The target is a bacterial ATP-dependent DNA ligase, or possibly one domain of it.

Target sequence: MRGDWWKWKLDPLAVDAVLVYAQSGSGRRASLFTDYTFAVWHDGALVPFCKAYSGLTDAELAEVDRFVRAHTLERFGPVRAVTPELVFEIGFEGIARSRRHKSGVAVRFPRILRWRRDKQPEGADHLSALEVLLGA

Starting nanobody, numbered sequentially rather than by an antibody scheme: QVQLVQSGGGLVQAGGSLRLSCAASVRLLQLISMGWYRQAPGKQRELVADITDFIGINYADSGKGRFTISRDNAKNTVYLQMNRLKPEDTAVYYCHARLMRRGLEDAWGQGTQVTVSS

All structures and effects here come from computational prediction, with no laboratory measurement.

## Variant 1: L29F

The starting nanobody is the first template, the design that is mutated and used for comparison. L29F replaces its CDR1 residue Leu29, which rests against target Val47 and Lys102. The variant is predicted to lose much of its affinity and is discarded. No reliable bound arrangement emerges, so poor accommodation of the larger ring is only a guess.

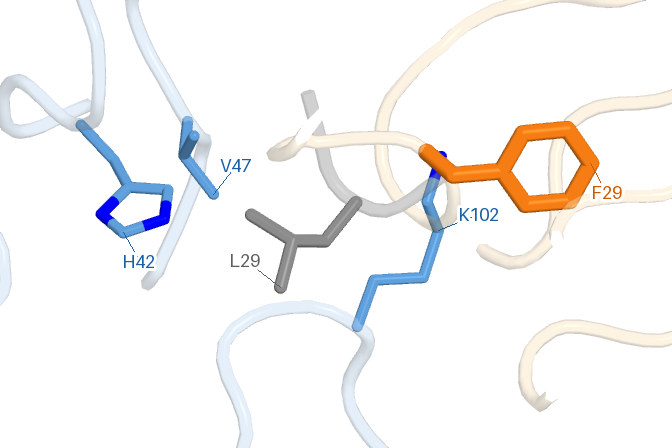
L29F overlaid on the template's pose, with the old side chain gray, the new one orange, and target His42, Val47 and Lys102 blue. The close-ups each come from a single predicted structure, whose polar contacts are dashed; the text follows the consensus of the predictions, so the two can differ.

## Variant 2: M100T

Binder Met100, in CDR3, lies against target Val20, Leu46, Leu73 and Pro84 and shares a backbone hydrogen bond with Leu46. Per the model, M100T probably lowers affinity sharply, and the template stays. The variant cannot be placed with confidence. A short, polar threonine is presumably unable to span this hydrophobic patch.

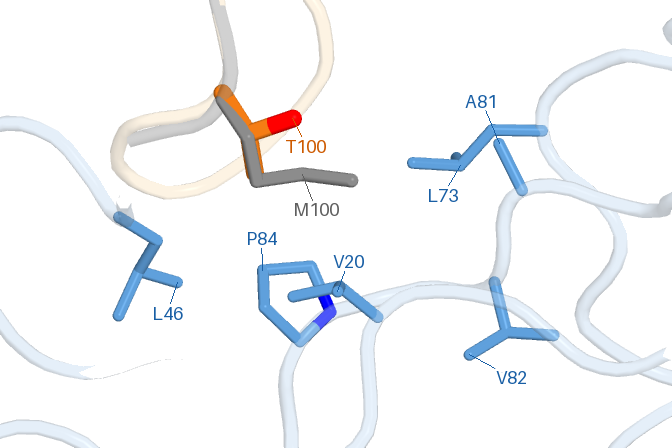
M100T with target Val20, Leu46, Leu73, Ala81, Val82 and Pro84.

## Variant 3: L29F and F54D

L29F again alters the leucine beside target Val47 and Lys102, while F54D replaces a CDR2 ring that contacts target Tyr21. With both in place, predicted binding is far weaker than for the template, and neither is kept. The bound geometry is again uncertain. Because L29F alone is so damaging, the effect of the aspartate cannot be separated.

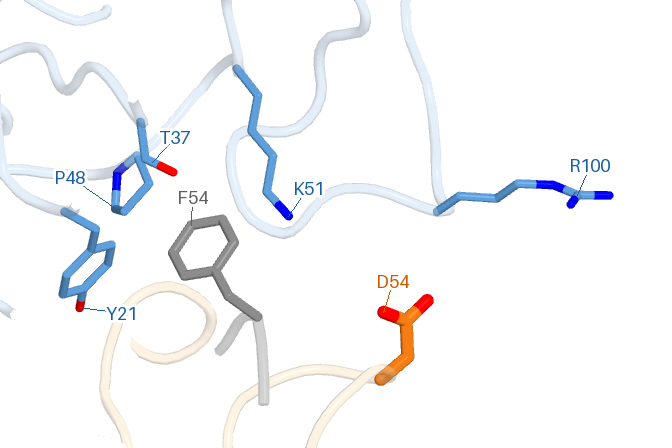
F54D overlaid on the template's pose, with target Tyr21, Thr37, Pro48, Lys51 and Arg100.

## Variant 4: F54L

F54L exchanges the ring against target Tyr21 for an aliphatic side chain. Carrying it, the nanobody is expected to bind about as well as the template, which is retained. Leu54 keeps the Tyr21 contact, and binder Gln30 gains one with target Ala45. Position 54 therefore seems not to need an aromatic group.

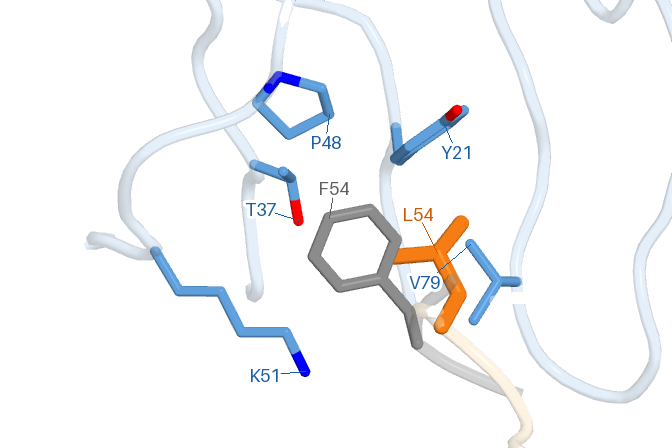
F54L with target Tyr21, Thr37, Pro48, Lys51 and Val79.

## Variant 5: Q30L

Binder Gln30, in CDR1, leans on target His42 and hydrogen-bonds to its backbone. The Q30L variant is predicted to gain affinity and becomes the template. Leu30 only grazes target His42, Asp43, Val47 and Lys102, but binder Leu29 gains a backbone hydrogen bond to that lysine. The benefit may come from better seating of the loop.

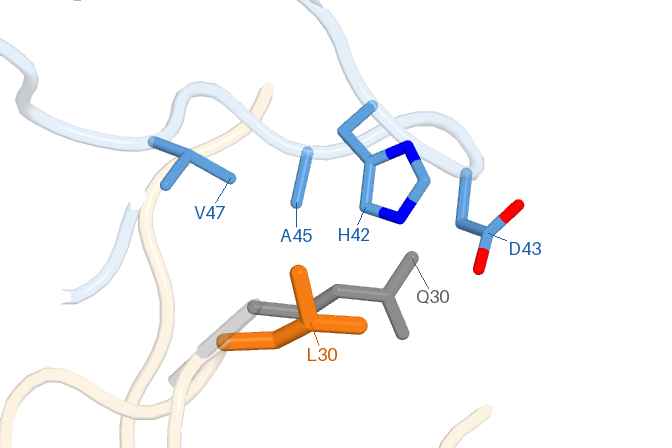
Q30L with target His42, Asp43, Ala45 and Val47.

## Variant 6: R102Q

In this template, CDR3 residue Arg102 makes only marginal contact with target Pro84 and Glu122. Per the model, R102Q probably does not alter affinity, and it is not adopted. The glutamine stays at the edge of Pro84 and no longer reaches Glu122, suggesting that the positive charge contributes little here.

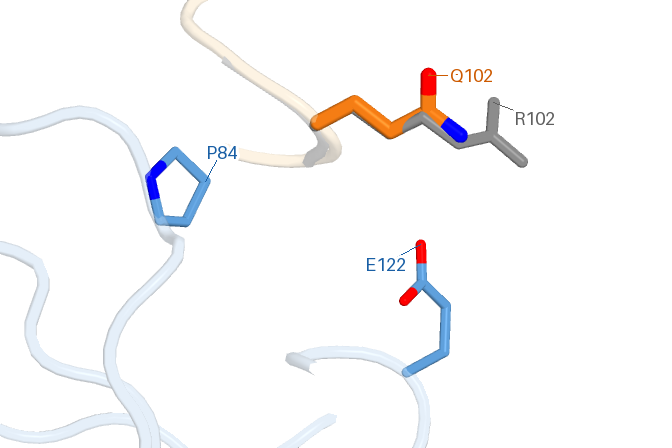
R102Q with target Pro84 and Glu122.

## Variant 7: F54V

Binder Phe54 now sits against target Tyr21, Phe76 and Val79. With F54V in place, modelled binding is stronger than for the template, and the mutation is carried forward. Valine meets the same residues, so the contacts alone do not explain the gain. Its compact, beta-branched shape may fit this nonpolar surface better than phenylalanine or leucine.

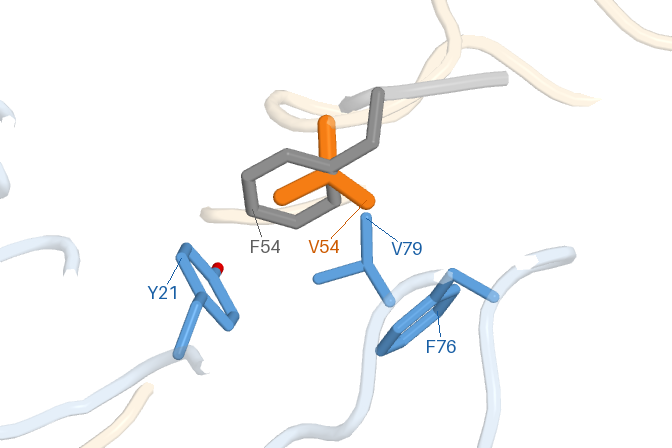
F54V with target Tyr21, Phe76 and Val79.

## Variant 8: G103D

CDR3 residue Gly103 lightly brushes target Leu73 and Pro84. Carrying G103D, the nanobody is predicted to be a far weaker binder than the template, so glycine stays. No dependable complex is obtained. A carboxylate may be unwelcome beside these nonpolar residues, or the loop may need the backbone freedom of glycine.

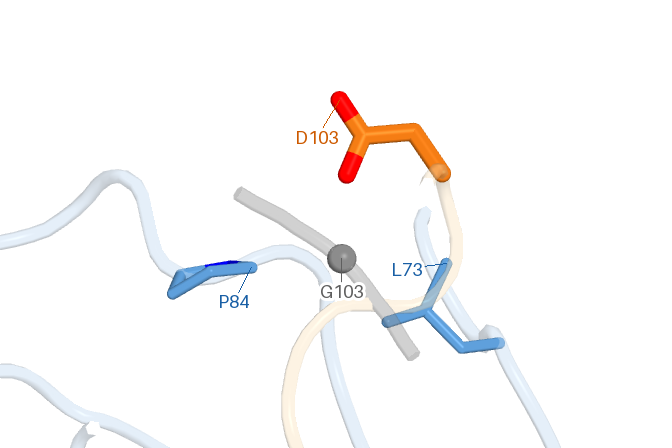
G103D overlaid on the template's pose, with target Leu73 and Pro84.

## Variant 9: T52D and M100F

T52D changes a CDR2 threonine lying on target Phe76, and M100F changes the methionine among target Val20, Leu46, Leu73 and Pro84. The variant is predicted to lose affinity and is set aside.

Asp52 scarcely reaches Phe76. Phe100 keeps the methionine's contacts and adds target Tyr21 and Ala81, but binder Arg101 loses its hydrogen bond to the backbone of target Gly44. Either a charge beside Phe76 or a shift of CDR3 around the bulky ring could be responsible.

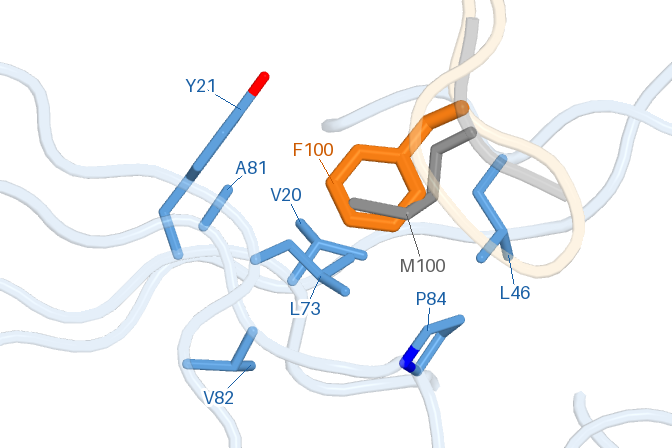
M100F with target Val20, Tyr21, Leu46, Leu73, Ala81, Val82 and Pro84.

## Variant 10: L29D and R101Q

Binder Leu29 contacts target Val47 and Lys102, while binder Arg101 lies along target Gly44 and Ala45 and hydrogen-bonds to the Gly44 backbone. Per the model, L29D with R101Q probably lowers affinity greatly, and the template stands.

The hydrogen bonds to Lys102 and Gly44 survive, and binder Arg102 settles against target Glu122, but both mutated positions lose their packing. That loss or the new negative charge may be the cause, though neither mutation is tested alone.

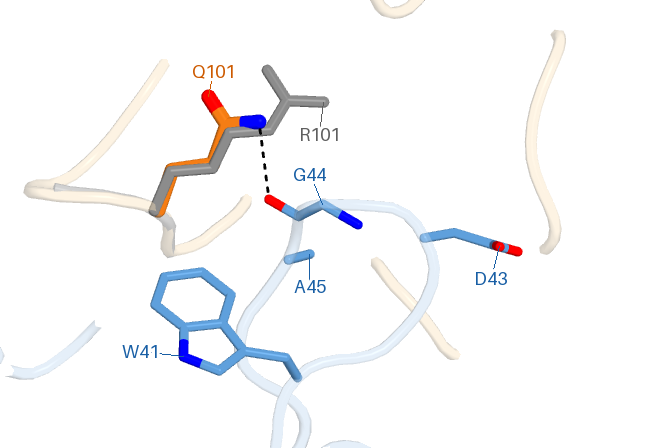
R101Q with target Trp41, Asp43, Gly44 and Ala45.

## Variant 11: L30F

Binder Leu30 now nestles against target His42, Asp43 and Ala45. With L30F in place, computed binding is much weaker than for the template, so leucine is kept. The ring contacts target His42 and Val47 instead. Binder Asp53 gains a hydrogen bond to target Tyr21, while binder Met100 leaves target Val20. These distant changes suggest that the extra bulk shifts the whole nanobody.

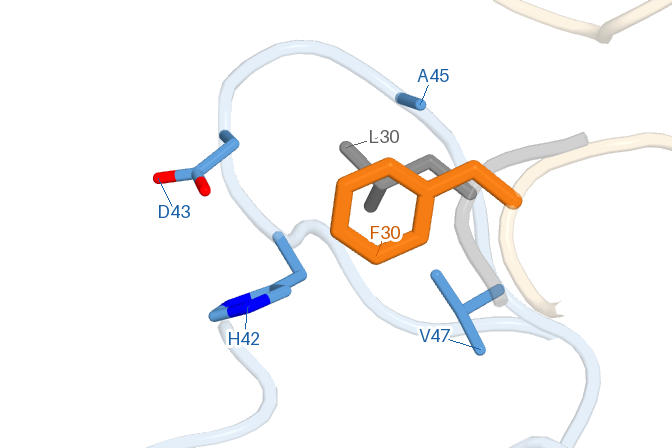
L30F with target His42, Asp43, Ala45 and Val47.

## Variant 12: L29Q

Binder Leu29 touches target Val47 and Lys102, and its backbone hydrogen-bonds to the lysine. Carrying L29Q, the nanobody is expected to bind no differently from the template, which remains. Gln29 gives up the packing but hydrogen-bonds to the Lys102 backbone. A flexible, neutral side chain can apparently stand in for leucine here.

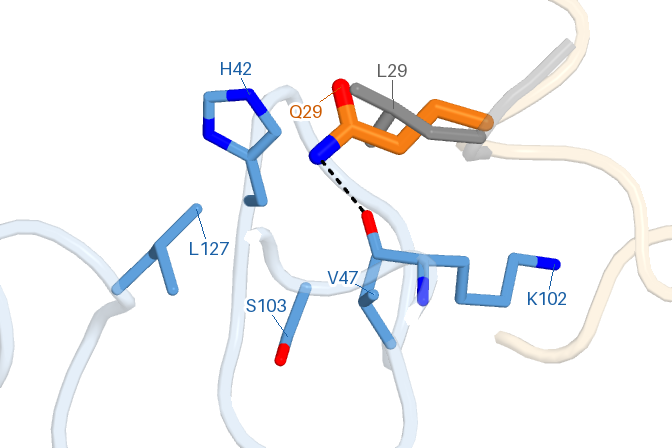
L29Q with target His42, Val47, Lys102, Ser103 and Leu127.

## Variant 13: I32R and L104M

CDR1 residue Ile32 skims target Tyr21 and Lys102, and CDR3 residue Leu104 rests on target Leu73. The variant with I32R and L104M is predicted to lose a great deal of affinity and is dropped.

Arg32 contacts target Tyr21 and Pro48 and hydrogen-bonds to the Leu46 backbone, but brings its positive charge close to Lys102. Met104 only grazes target Leu73 and Ala81. Charge repulsion, looser packing or both may outweigh the added contacts.

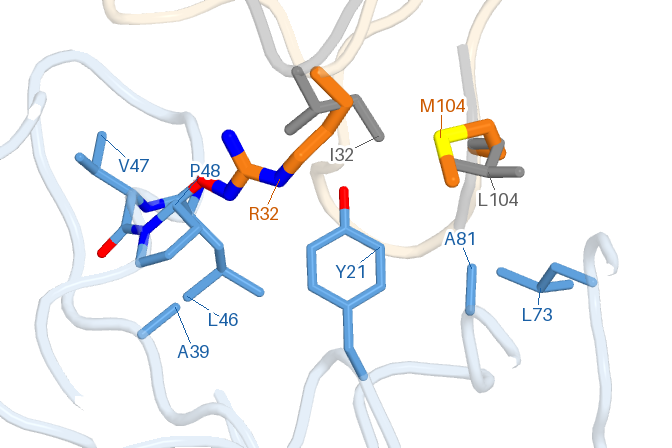
I32R and L104M with target Tyr21, Ala39, Leu46, Val47, Pro48, Leu73 and Ala81.

## Variant 14: T52N and R101T

Binder Thr52 lies on target Phe76, and binder Arg101 runs along target Gly44 and Ala45, hydrogen-bonding to the Gly44 backbone. Per the model, T52N with R101T probably boosts affinity, and both enter the template.

Asn52 has only slight contact with Phe76, as does Thr101 with target Trp41, Gly44, Ala45, Leu46 and Pro84. Binder Ile32, however, now packs against Phe76. The pair may allow a better overall fit, but neither mutation can be credited alone.

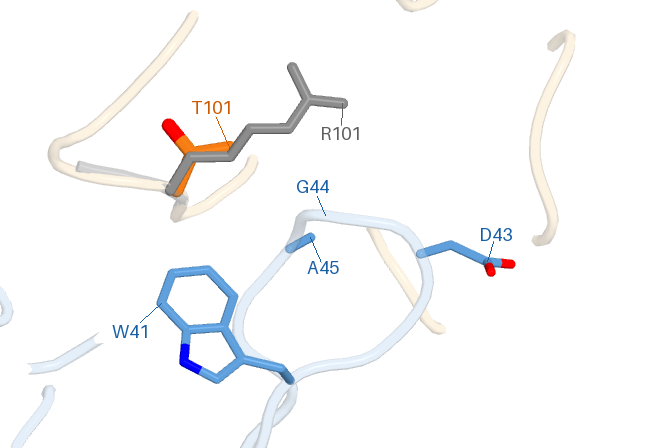
R101T with target Trp41, Asp43, Gly44 and Ala45.

## Variant 15: R98L

CDR3 residue Arg98 forms a salt bridge with target Glu74. With R98L in place, predicted binding is stronger, and this variant becomes the template. Leu98 joins the side chains around target Phe76, while binder Leu29 loses its packing against target Val47. Covering the aromatic ring is plausibly worth more than the salt bridge, whose charges must shed water to pair.

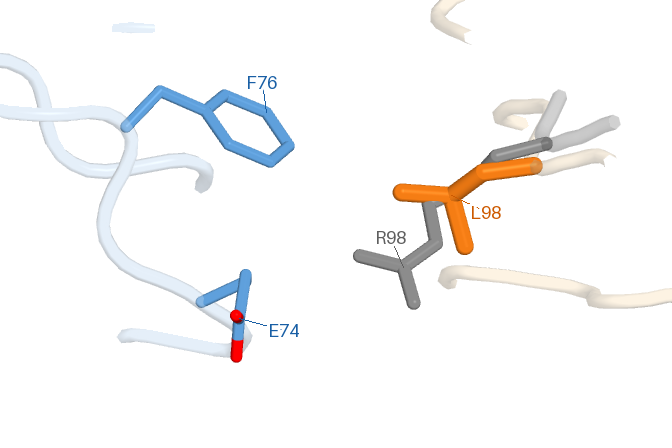
R98L with target Glu74 and Phe76.

## Variant 16: V54F

V54F restores the original residue where binder Val54 meets target Tyr21, Phe76 and Val79. Carrying it, the nanobody is predicted to be a weaker binder than the template, so valine stays. The ring reaches the same partners, but packing is lost between binder Leu30 and target Asp43, and between binder Arg102 and target Glu122. As in variant 7, the smaller residue seems to allow a better fit.

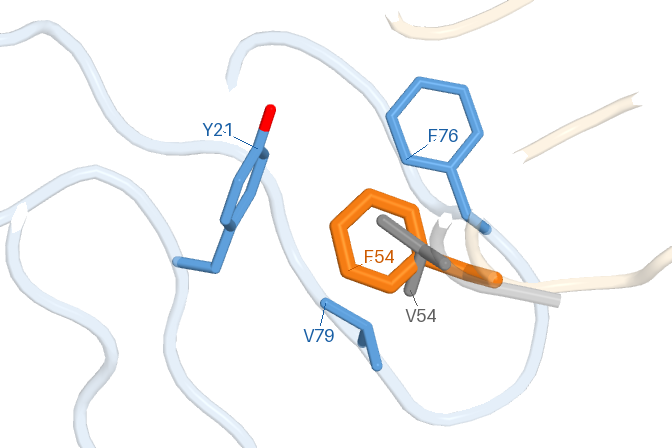
V54F with target Tyr21, Phe76 and Val79.

## Variant 17: N52M

Binder Asn52 sits at the fringe of target Phe76. The N52M variant is predicted to suffer a large loss of affinity and is not kept. Methionine makes fuller contact with the ring, so the contacts do not account for the result. A long side chain may crowd the other binder residues gathered there.

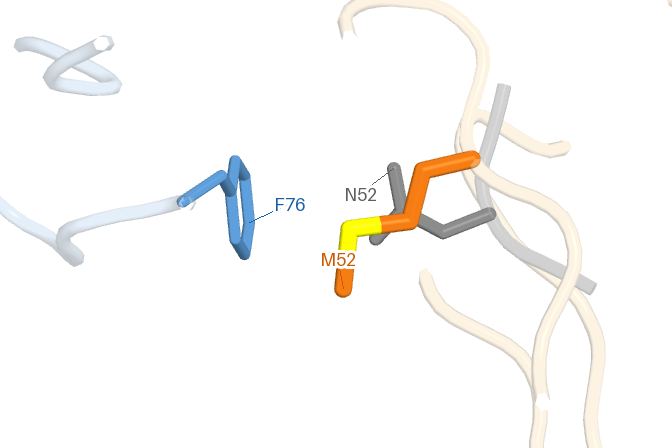
N52M with target Phe76.

## Variant 18: R27N

CDR1 residue Arg27 hydrogen-bonds to target His42 and forms a salt bridge with target Asp43. Per the model, R27N probably leaves affinity unchanged, and the template is retained. Asn27 has no lasting target contact, while binder Leu29 regains target Val47. Either the arginine's interactions add little, or the recovered packing offsets their loss.

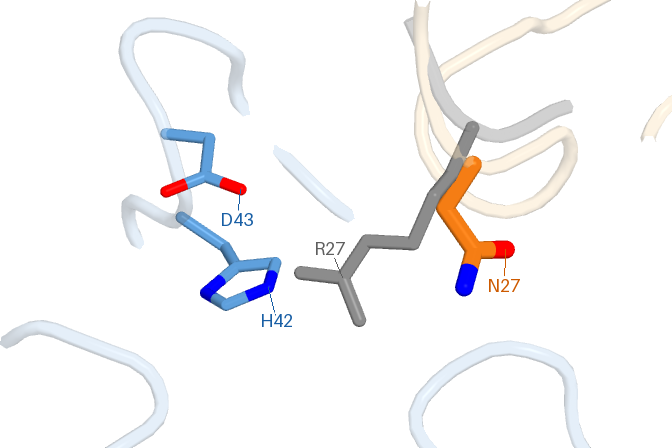
R27N with target His42 and Asp43.

## Final design and target preferences

The best design is variant 15, which carries Q30L, T52N, F54V, R98L and R101T. It is predicted to bind far better than the starting nanobody, and its interface is modelled with confidence.

Final sequence: QVQLVQSGGGLVQAGGSLRLSCAASVRLLLLISMGWYRQAPGKQRELVADINDVIGINYADSGKGRFTISRDNAKNTVYLQMNRLKPEDTAVYYCHALLMTRGLEDAWGQGTQVTVSS

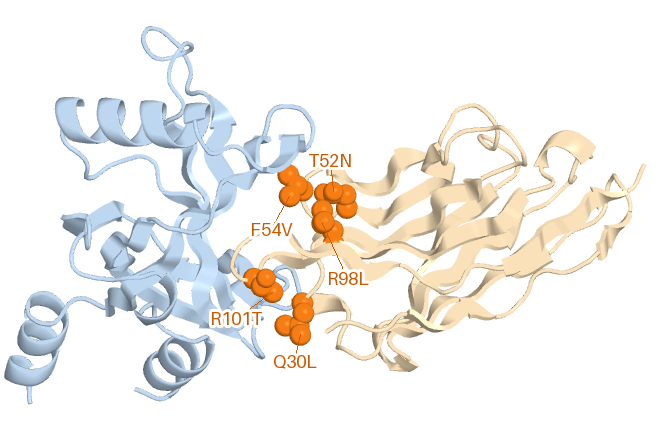
The final complex, with the target pale blue, the binder pale orange and the side chains that differ from the start as orange spheres.

The predictions favor a binder that covers two nonpolar areas with moderately sized aliphatic side chains. At target Val20, Leu46, Leu73 and Pro84, they favor a flexible methionine at binder position 100, hydrogen-bonded through its backbone to Leu46, with binder Gly103 and Leu104 alongside. Around target Phe76, they favor leucine at binder position 98 and a compact valine at 54, joined by Ile32 and Ile55. In CDR1, leucine is preferred at position 30, against target His42, Asp43 and Ala45.

Target Lys102 is held by the backbones of binder Leu29 and Leu31 and by a salt bridge from Asp53, whose importance is untested. The binder's arginines at 27 and 102 appear replaceable, and Asn52 and Thr101 are supported only as a pair.

The predictions disfavor phenylalanine at binder positions 29, 30 and 54, methionine at 52, threonine at 100 and aspartate at 103. New charges at 29, 32, 52 and 54 are suspect, although each is seen only with a second mutation. Overall, the favored side chains are those that fit the available space, even where larger ones would touch more of the target.